# Fitting a nanobody to the surface of a bacterial phosphatase

How does a protein grip a surface where greasy side chains sit among charges and exposed backbone? Nonpolar groups need a close fit, while each polar group stripped of water needs a new partner. Our site, a patch of loops and helix on a bacterial protein tyrosine/serine phosphatase, poses both problems.

Here is the target: MKTITKTLTLLVFLLSAATLYAEEPRVRPDTWARPIINTDLKNWHRVDDKVYRSAQPNAEEMNAVESFGIEEVLNLRNLFSDDDEAEGTGLVLHRIPSSAGRMTREQVTEALKIINDAKGPILVHCWHGADRTGAVVAAWRMAAHGWSAEAAIDEMVNGGFNFHATYDNLITLLKGLDVEQVRRDAGLPARP

And here is our starting binder, a nanobody: QVQLQESGGGLVQPGGSLRLSCIASGRTFDIFVAGWFRQVPGKERTFVSGINWAGGNAYYVNSVKGRFTISRDRAKNTVYLQMNSLKPEDTAVYYCAANTLRTARIYWGQGTQVTVSS

Predicted starting complex, target first:
Amino acid sequence: MKTITKTLTLLVFLLSAATLYAEEPRVRPDTWARPIINTDLKNWHRVDDKVYRSAQPNAEEMNAVESFGIEEVLNLRNLFSDDDEAEGTGLVLHRIPSSAGRMTREQVTEALKIINDAKGPILVHCWHGADRTGAVVAAWRMAAHGWSAEAAIDEMVNGGFNFHATYDNLITLLKGLDVEQVRRDAGLPARP
Amino acid sequence: QVQLQESGGGLVQPGGSLRLSCIASGRTFDIFVAGWFRQVPGKERTFVSGINWAGGNAYYVNSVKGRFTISRDRAKNTVYLQMNSLKPEDTAVYYCAANTLRTARIYWGQGTQVTVSS
Repeated sequence: MKTITKTLTLLVFLLSAATLYAEEPRVRPDTWARPIINTDLKNWHRVDDKVYRSAQPNAEEMNAVESFGIEEVLNLRNLFSDDDEAEGTGLVLHRIPSSAGRMTREQVTEALKIINDAKGPILVHCWHGADRTGAVVAAWRMAAHGWSAEAAIDEMVNGGFNFHATYDNLITLLKGLDVEQVRRDAGLPARP
Repeated sequence: QVQLQESGGGLVQPGGSLRLSCIASGRTFDIFVAGWFRQVPGKERTFVSGINWAGGNAYYVNSVKGRFTISRDRAKNTVYLQMNSLKPEDTAVYYCAANTLRTARIYWGQGTQVTVSS
């Protein structure tokens, strides 16, 4: 009696716990970055009217980026420029050398200034288009769109970009941003 | 929901031309990107060309640059693929694709066969 009751209670509890912890499939929010229809450039998405994101484009992909109407590129990779990949394009190239495990508030703020100062649509990328790129886009959501840190981090982590969980330093960085100071330092206009 | 219907496929000799059309219907007021993919039997669909709906900016894979032209008519909710200087390697089923600003979902047409042979 007790053994059977314990087994049934444990089974019901395990089934109940699994049901309680199994979340229903989440509808991707309509405000999250939209994929660009293509097969080769990974993580290529529209963030807003100005900002796009991706993994590292190769030379063919840089031509597609330019042809799509993107005018500027911000490269967040530590040691490698886009000079070879963007050869023959009219893309305006920017670099902020950074590493995902050591990205700083100052590097994020500089990235937002470059984005804010861009005259036309700008692509932000790193190697995979997930971690450093995700952190800059999340900061842009907070500074330019007024998103909470929680909402911006949710897009970065859960948006289908393959964010690497080992970079919780990026989550800590975003949660600790003084958004009003970052806006001022990046040259963003007063919040509406 | 967006529905896509292709037309204009067929049999053509090498060096010939075809124009594909794709009419979008349903909730089409915020189409973001439309494009064309192609699929050879036994292989994955591959990207051919896309167009930024609002600005009309077109982009292509290298193998079709200078031969294919994508365009769209926003009033008719139609995307076109003008295919010139066709080669046997262009033989495939061509699929229209589109997405909207509302969702990440890519909508697909049913496909139209293009065959380039002598």

Every structure and every verdict on binding comes from computation, not measurement. Residues are numbered sequentially along each chain, not by an antibody scheme.

At the outset, the nanobody's three binding loops, CDR1 to CDR3, and part of its framework cover the target loop around Ile37 and the helix bearing Phe68. Each mutant is made from the best design so far, the incumbent, and its substitutions carry forward only if it takes that place.

## 1. Tyr59 to His

We begin in CDR2, changing Tyr59 to His. The tyrosine hydrogen-bonds to the backbone of target Ile37 and rests against target Ala64 and Phe68. The binder bearing histidine is predicted to stick far worse than the incumbent. No reliable bound arrangement emerges. The shorter ring probably cannot reach both loop and helix.

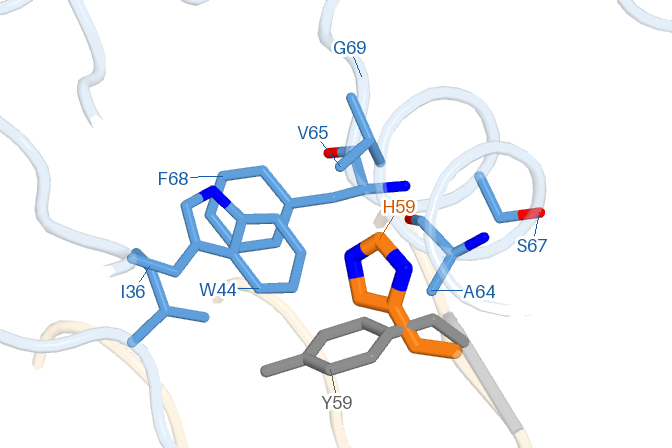
Tyr59 to His is laid onto the earlier pose, with the old side chain gray, the new one orange, and target residues including Ala64 and Phe68 blue. Throughout, dashed lines are the polar contacts of just the one model drawn; the text goes by what most predictions agree on, which may be fewer bonds.

## 2. Val33 to Leu, Ala98 to Ile

This mutant enlarges two side chains. Val33 in CDR1 contacts target Ile37 and Phe68, while Ala98 in CDR3 grazes that same isoleucine. Predicted binding heads steeply downward. The binder's placement becomes uncertain, and crowding by either substitution could be responsible.

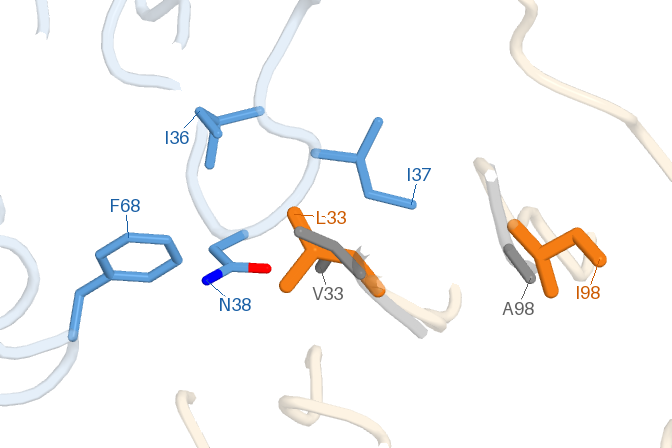
Val33 to Leu and Ala98 to Ile appear with target Ile36, Ile37, Asn38 and Phe68.

## 3. Val33 to Leu

Now take Val33 to Leu alone, at the same contact with target Ile37 and Phe68. Owing to this substitution, the modelled complex weakens greatly. There is again no dependable pose, so leucine suffices to do the damage, perhaps because the space fits only the more compact valine.

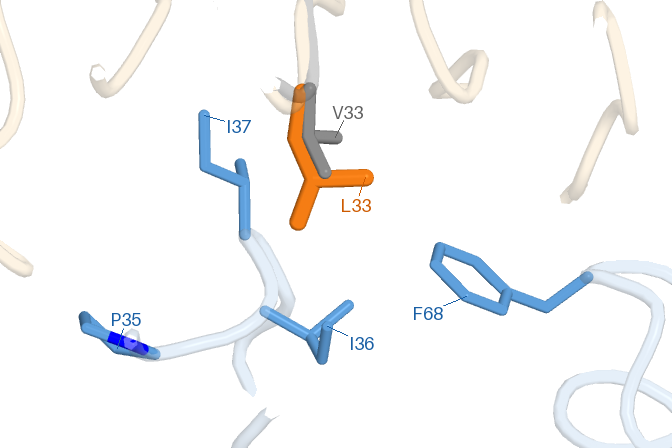
Val33 to Leu is overlaid on the earlier pose near target Ile37 and Phe68.

## 4. Asn52 to Ile

Asn52 in CDR2 lies against target Phe68. With isoleucine installed, the nanobody is expected to prove a far inferior binder. It finds no convincing pose. A greasy residue might seem a natural neighbour for a phenyl ring, but asparagine's shape or polarity may matter more.

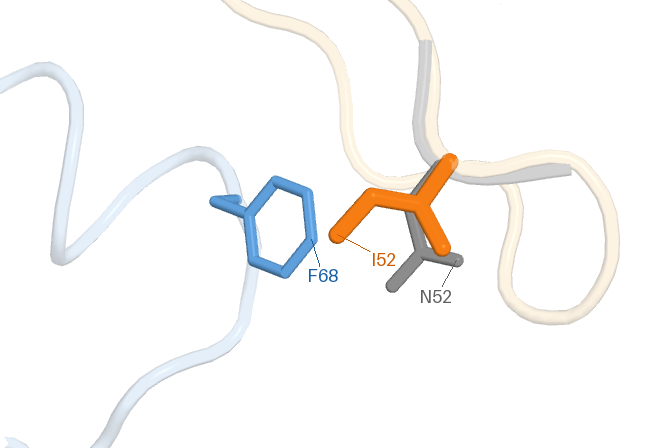
Asn52 to Ile is overlaid on the earlier pose beside target Phe68.

## 5. Asn57 to Gly, Ala104 to Gly

Here two side chains are removed. Asn57 in CDR2 contacts target Phe68, and Ala104 in CDR3 contacts target Arg28 and Pro35. The binder bearing both glycines is predicted to stick better, and it becomes the incumbent.

Gly57 only brushes target Ser67 and Phe68, Gly104 brushes target Arg34 and Pro35, and binder Phe32 leaves target Phe68. Lighter contact hardly explains a gain. Glycine may let the loops settle more comfortably, though we cannot credit either substitution alone.

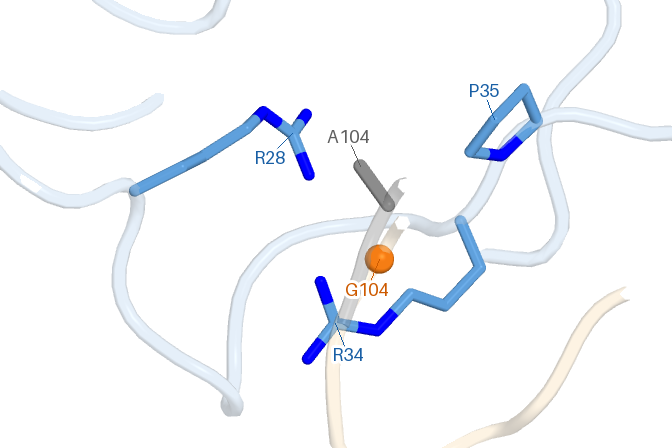
Ala104 to Gly appears with target Arg28, Arg34 and Pro35.

## 6. Phe32 to Tyr, Ile106 to Ala

Phe32 in CDR1 nestles against target Arg34, Ile36 and Arg46, and Ile106 in CDR3 now just skims target Ile37. With tyrosine and alanine in their places, the computed direction for binding is sharply downward. The pose is unresolved. The added hydroxyl may be hard to accommodate, or the lost isoleucine may have supported CDR3.

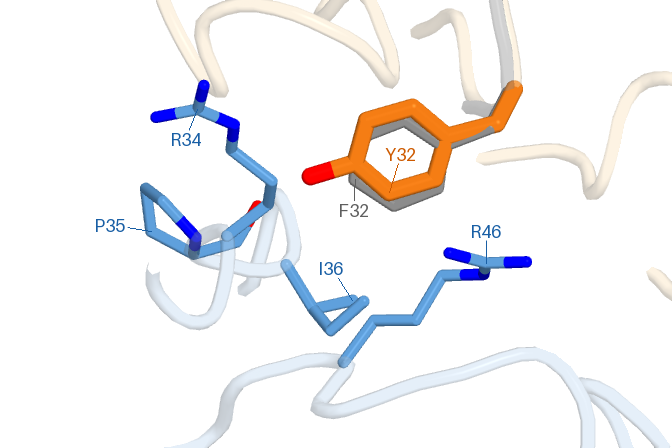
Phe32 to Tyr is overlaid on the earlier pose near target Arg34, Ile36 and Arg46.

## 7. Phe32 to Met

Changing Phe32 to Met replaces the ring beside target Arg34, Ile36 and Arg46 with a flexible chain. As a result, the predicted complex weakens severely and has no trustworthy geometry. Greasiness alone seems insufficient, perhaps because a flat aromatic face pairs well with arginines.

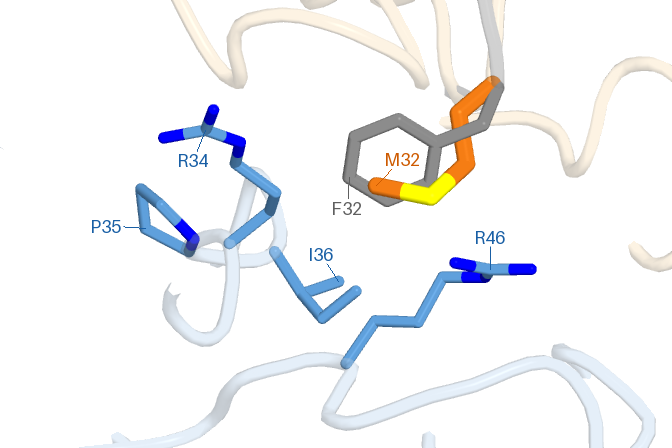
Phe32 to Met is laid onto the earlier pose among target Arg34, Ile36 and Arg46.

## 8. Phe32 to Tyr, Asn99 to Trp

Phe32 to Tyr returns beside the target arginines, joined by a substitution at CDR3's Asn99, which hydrogen-bonds to the backbone of target Pro35. With both installed, we expect a much poorer binder. No clear pose results. Tryptophan probably cannot reproduce the small amide's bond, but the tyrosine is also a suspect.

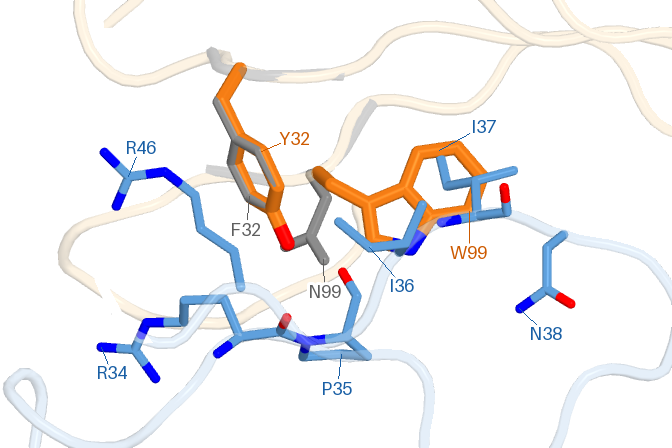
Phe32 to Tyr and Asn99 to Trp are overlaid on the earlier pose near target Arg34, Pro35 and Arg46.

## 9. Thr103 to Ser

Thr103 in CDR3 makes glancing contact with target Asp30 and Arg34, and serine differs from it by one methyl group. The binder bearing serine is predicted to hold on better, making it our new incumbent.

The backbone of Ser103 hydrogen-bonds to target Arg34, restoring a bond seen in the starting design, and binder Ile106 gains contact with target Pro35. Dropping the methyl plausibly lets the loop sit closer.

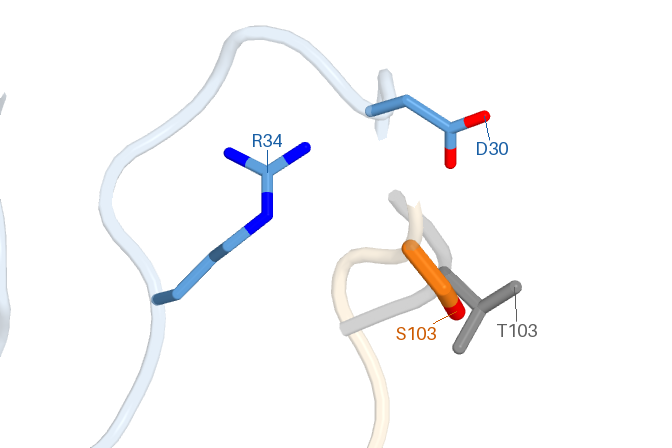
Thr103 to Ser appears with target Asp30 and Arg34.

## 10. Tyr59 to Arg, Thr100 to Val

Binder Tyr59 bonds to the backbone of target Ile37 and leans on that residue, Ala64 and Phe68. Thr100 in CDR3 bonds through its own backbone to target Arg34. With arginine and valine substituted, predicted binding falls a long way. No pose is credible. Arginine probably cannot mimic the tyrosine ring, although valine's share is unknown.

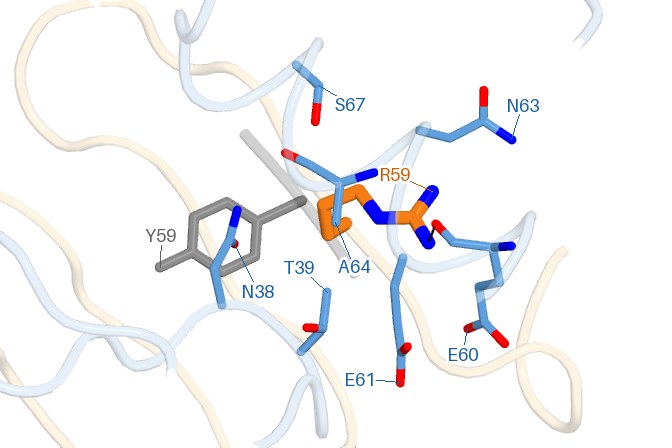
Tyr59 to Arg appears with target residues including Asn38, Glu60 and Ala64.

## 11. Gly35 to Asp

Gly35 in CDR1 sits just within reach of target Ile37. Owing to aspartate here, the modelled complex weakens drastically, leaving no well-defined pose. The likely cost is forcing a charge into a tight, nonpolar space.

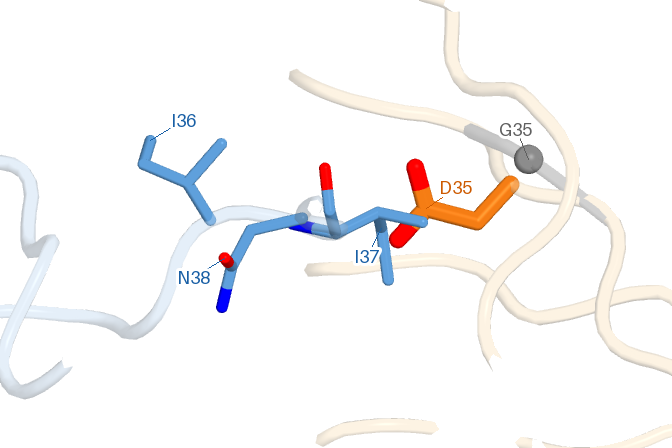
Gly35 to Asp is overlaid on the earlier pose near target Ile36, Ile37 and Asn38.

## 12. Asn99 to Phe, Leu101 to Glu

In CDR3, Asn99 bonds to the backbone of target Pro35, while Leu101 touches target Arg46 and bonds through its backbone to target Arg34. With phenylalanine and glutamate installed, the binder is predicted to prove far inferior. It cannot be placed reliably. Glutamate could in principle pair with an arginine, but phenylalanine cannot make the amide's hydrogen bond, and leucine's packing may also be missed.

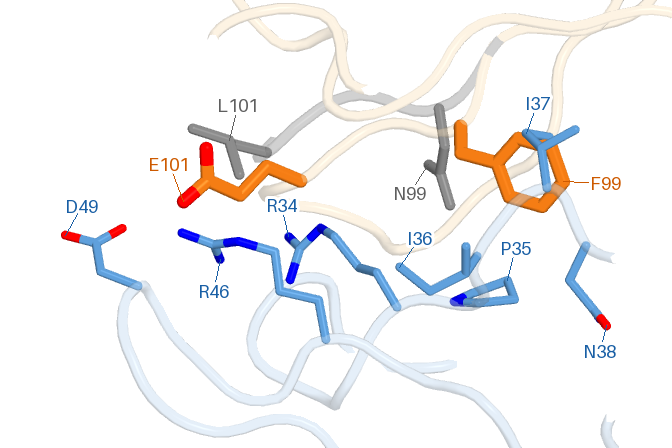
Asn99 to Phe and Leu101 to Glu are laid onto the earlier pose near target Arg34, Pro35 and Arg46.

## 13. Gly104 to Trp

Gly104 in CDR3 lightly touches target Arg28, Asp30, Arg34 and Pro35. The binder bearing tryptophan there is predicted to stick worse than the incumbent. The new ring does lie against target Arg28, but binder Ser103 loses its backbone bond to target Arg34. The bulk apparently nudges the loop out of position.

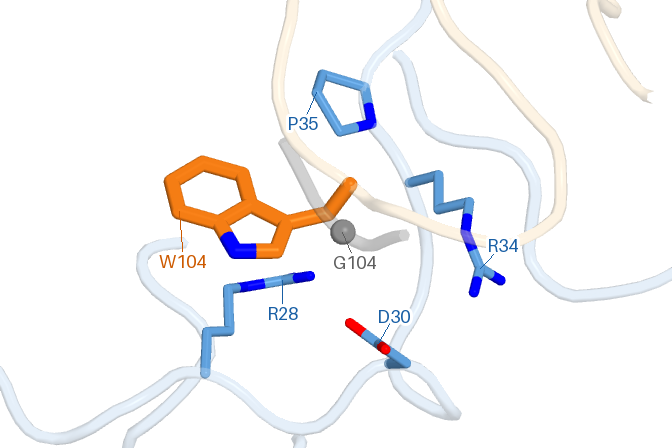
Gly104 to Trp appears with target Arg28, Asp30, Arg34 and Pro35.

## 14. Gly55 to Ile, Arg105 to Pro

Neither Gly55 in CDR2 nor Arg105 in CDR3 contacts the target consistently. With isoleucine and proline in their places, predicted binding moves upward, and this mutant takes over as incumbent.

Ile55 grazes target Phe68 and Gly69, and Pro105 grazes target Arg34. Meanwhile, CDR3's hydrogen bonds rearrange. Target Arg34 now bonds to binder Asn99 and the Arg102 backbone, instead of the Leu101 and Ser103 backbones, and the Ser103 backbone turns to target Asp30. Proline may stiffen the loop in a useful shape, but neither substitution is tested alone.

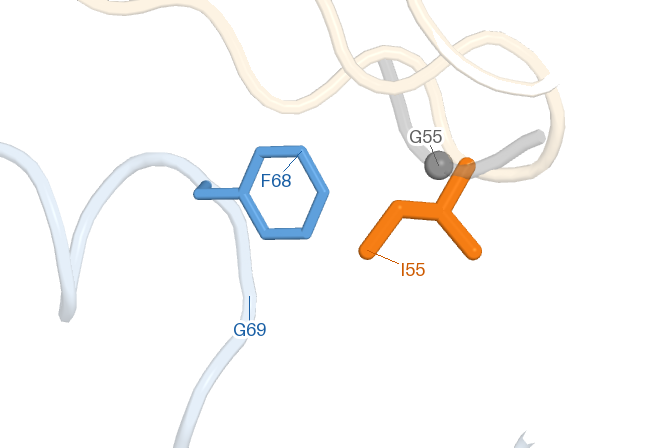
Gly55 to Ile appears beside target Phe68 and Gly69.

## 15. Ala54 to Glu

Ala54 in CDR2 has no lasting contact with the target. Owing to glutamate here, the computed complex strengthens, and this mutant becomes the incumbent. Glu54 makes no lasting contact either, so the contacts leave this gain unexplained.

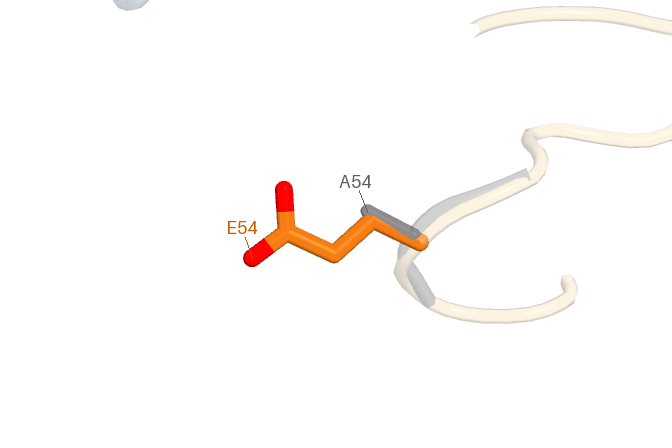
Ala54 to Glu is shown, with no target residue close enough to draw.

## 16. Asn99 to Asp, Pro105 to Gly

In CDR3, Asn99 now bonds to both target Arg34 and the backbone of target Pro35, while Pro105 has no persistent contact. With aspartate and glycine installed, the prediction is a far weaker binder.

Asp99 forms a salt bridge with target Arg34, which Gly105 skims, but the bond to target Pro35 disappears. Binder Phe32 and Val33 gain contact with target Phe68, while Phe32 leaves target Arg34, and binder Asn62 and Arg102 lose backbone bonds to the target. Aspartate cannot donate a hydrogen bond as asparagine does, and glycine may loosen the loop. Either could outweigh the salt bridge.

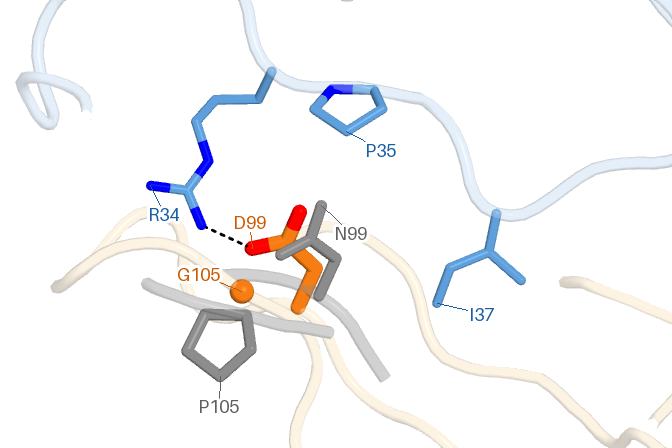
Asn99 to Asp and Pro105 to Gly appear with target Arg34, Pro35 and Ile37.

## 17. Tyr59 to Asn, Thr100 to Glu

Binder Tyr59 spans target Ile37, Asn38, Ala64 and Phe68, still bonding to the Ile37 backbone, and binder Thr100 bonds through its backbone to target Arg34. The mutant bearing asparagine and glutamate is predicted to stick far worse than the incumbent.

Glu100 keeps its backbone bond. Asn59, however, meets only target Thr39 and Ala64, without the hydrogen bond, and binder Phe47 slips off target Ile37. With the histidine and arginine results, this suggests that tyrosine's ring and reach both matter, though glutamate may contribute here.

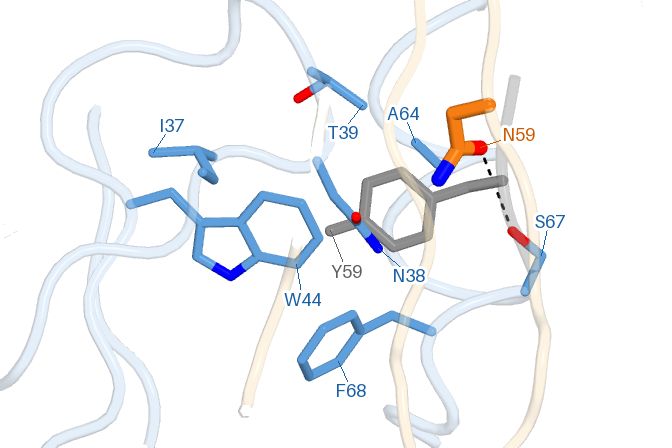
Tyr59 to Asn appears with target residues including Ile37, Thr39, Ala64 and Phe68.

## 18. Gly35 to Pro, Arg102 to Ala

Gly35 in CDR1 brushes target Ile37, and the backbone of Arg102 in CDR3 bonds to target Arg34. With proline and alanine substituted, modelled binding drops steeply.

Ala102 preserves the backbone bond. Pro35 presses on target Ile37, but binder Val33 and Phe47 lose their hold on it, while binder Val33 and Ile55 pick up target Phe68 and Gly69, respectively. As with aspartate, a side chain at binder position 35 seems to intrude, although proline is not tested alone.

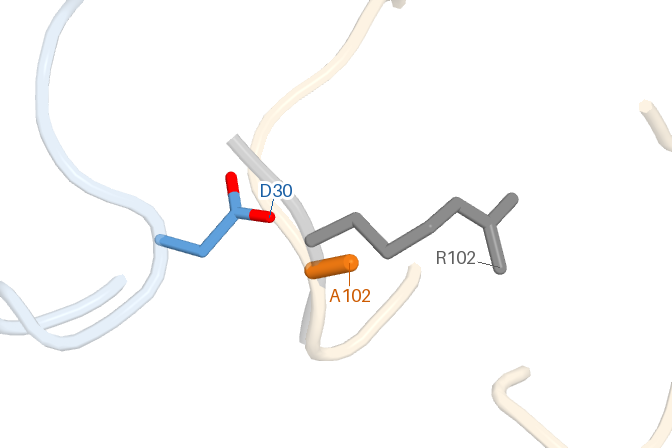
Arg102 to Ala appears with target Asp30.

## What this target wants

The best design is mutant 15, predicted to bind far better than the start. It carries Ala54 to Glu, Gly55 to Ile, Asn57 to Gly, Thr103 to Ser, Ala104 to Gly and Arg105 to Pro.

Its sequence is: QVQLQESGGGLVQPGGSLRLSCIASGRTFDIFVAGWFRQVPGKERTFVSGINWEIGGAYYVNSVKGRFTISRDRAKNTVYLQMNSLKPEDTAVYYCAANTLRSGPIYWGQGTQVTVSS

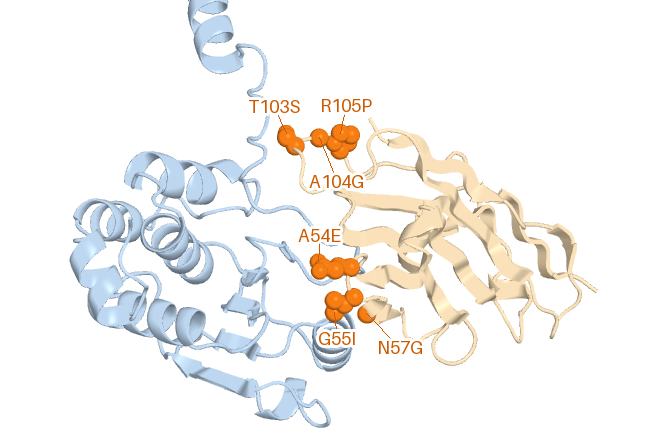
The final complex shows the target in pale blue and the binder in pale orange, with side chains that differ from the start as orange spheres.

The predictions favor keeping the core and tuning its edges. Target Ile37 wants a snug nonpolar surround of binder Val33, Phe37, Phe47 and Ile106, with Gly35 leaving room. Binder Phe32 offers an aromatic face to target Arg34, Ile36 and Arg46. Binder Tyr59 links the target's loop and helix, and framework Asn62 bonds to target Glu60. Small amides suit binder positions 52 and 99, where they bond to the target backbone at Phe68 and Pro35.

In CDR3, the predictions favor serine at 103 and glycine at 104, alongside proline at 105, in a loop whose backbone bonds to target Arg34 and Asp30. At the rim of CDR2, they favor a design with Glu54, Ile55 and Gly57, for less evident reasons. They disfavor added bulk or charge around target Ile37, a large ring at binder position 104, and trading an established hydrogen bond to the target backbone for a greasy contact or a salt bridge.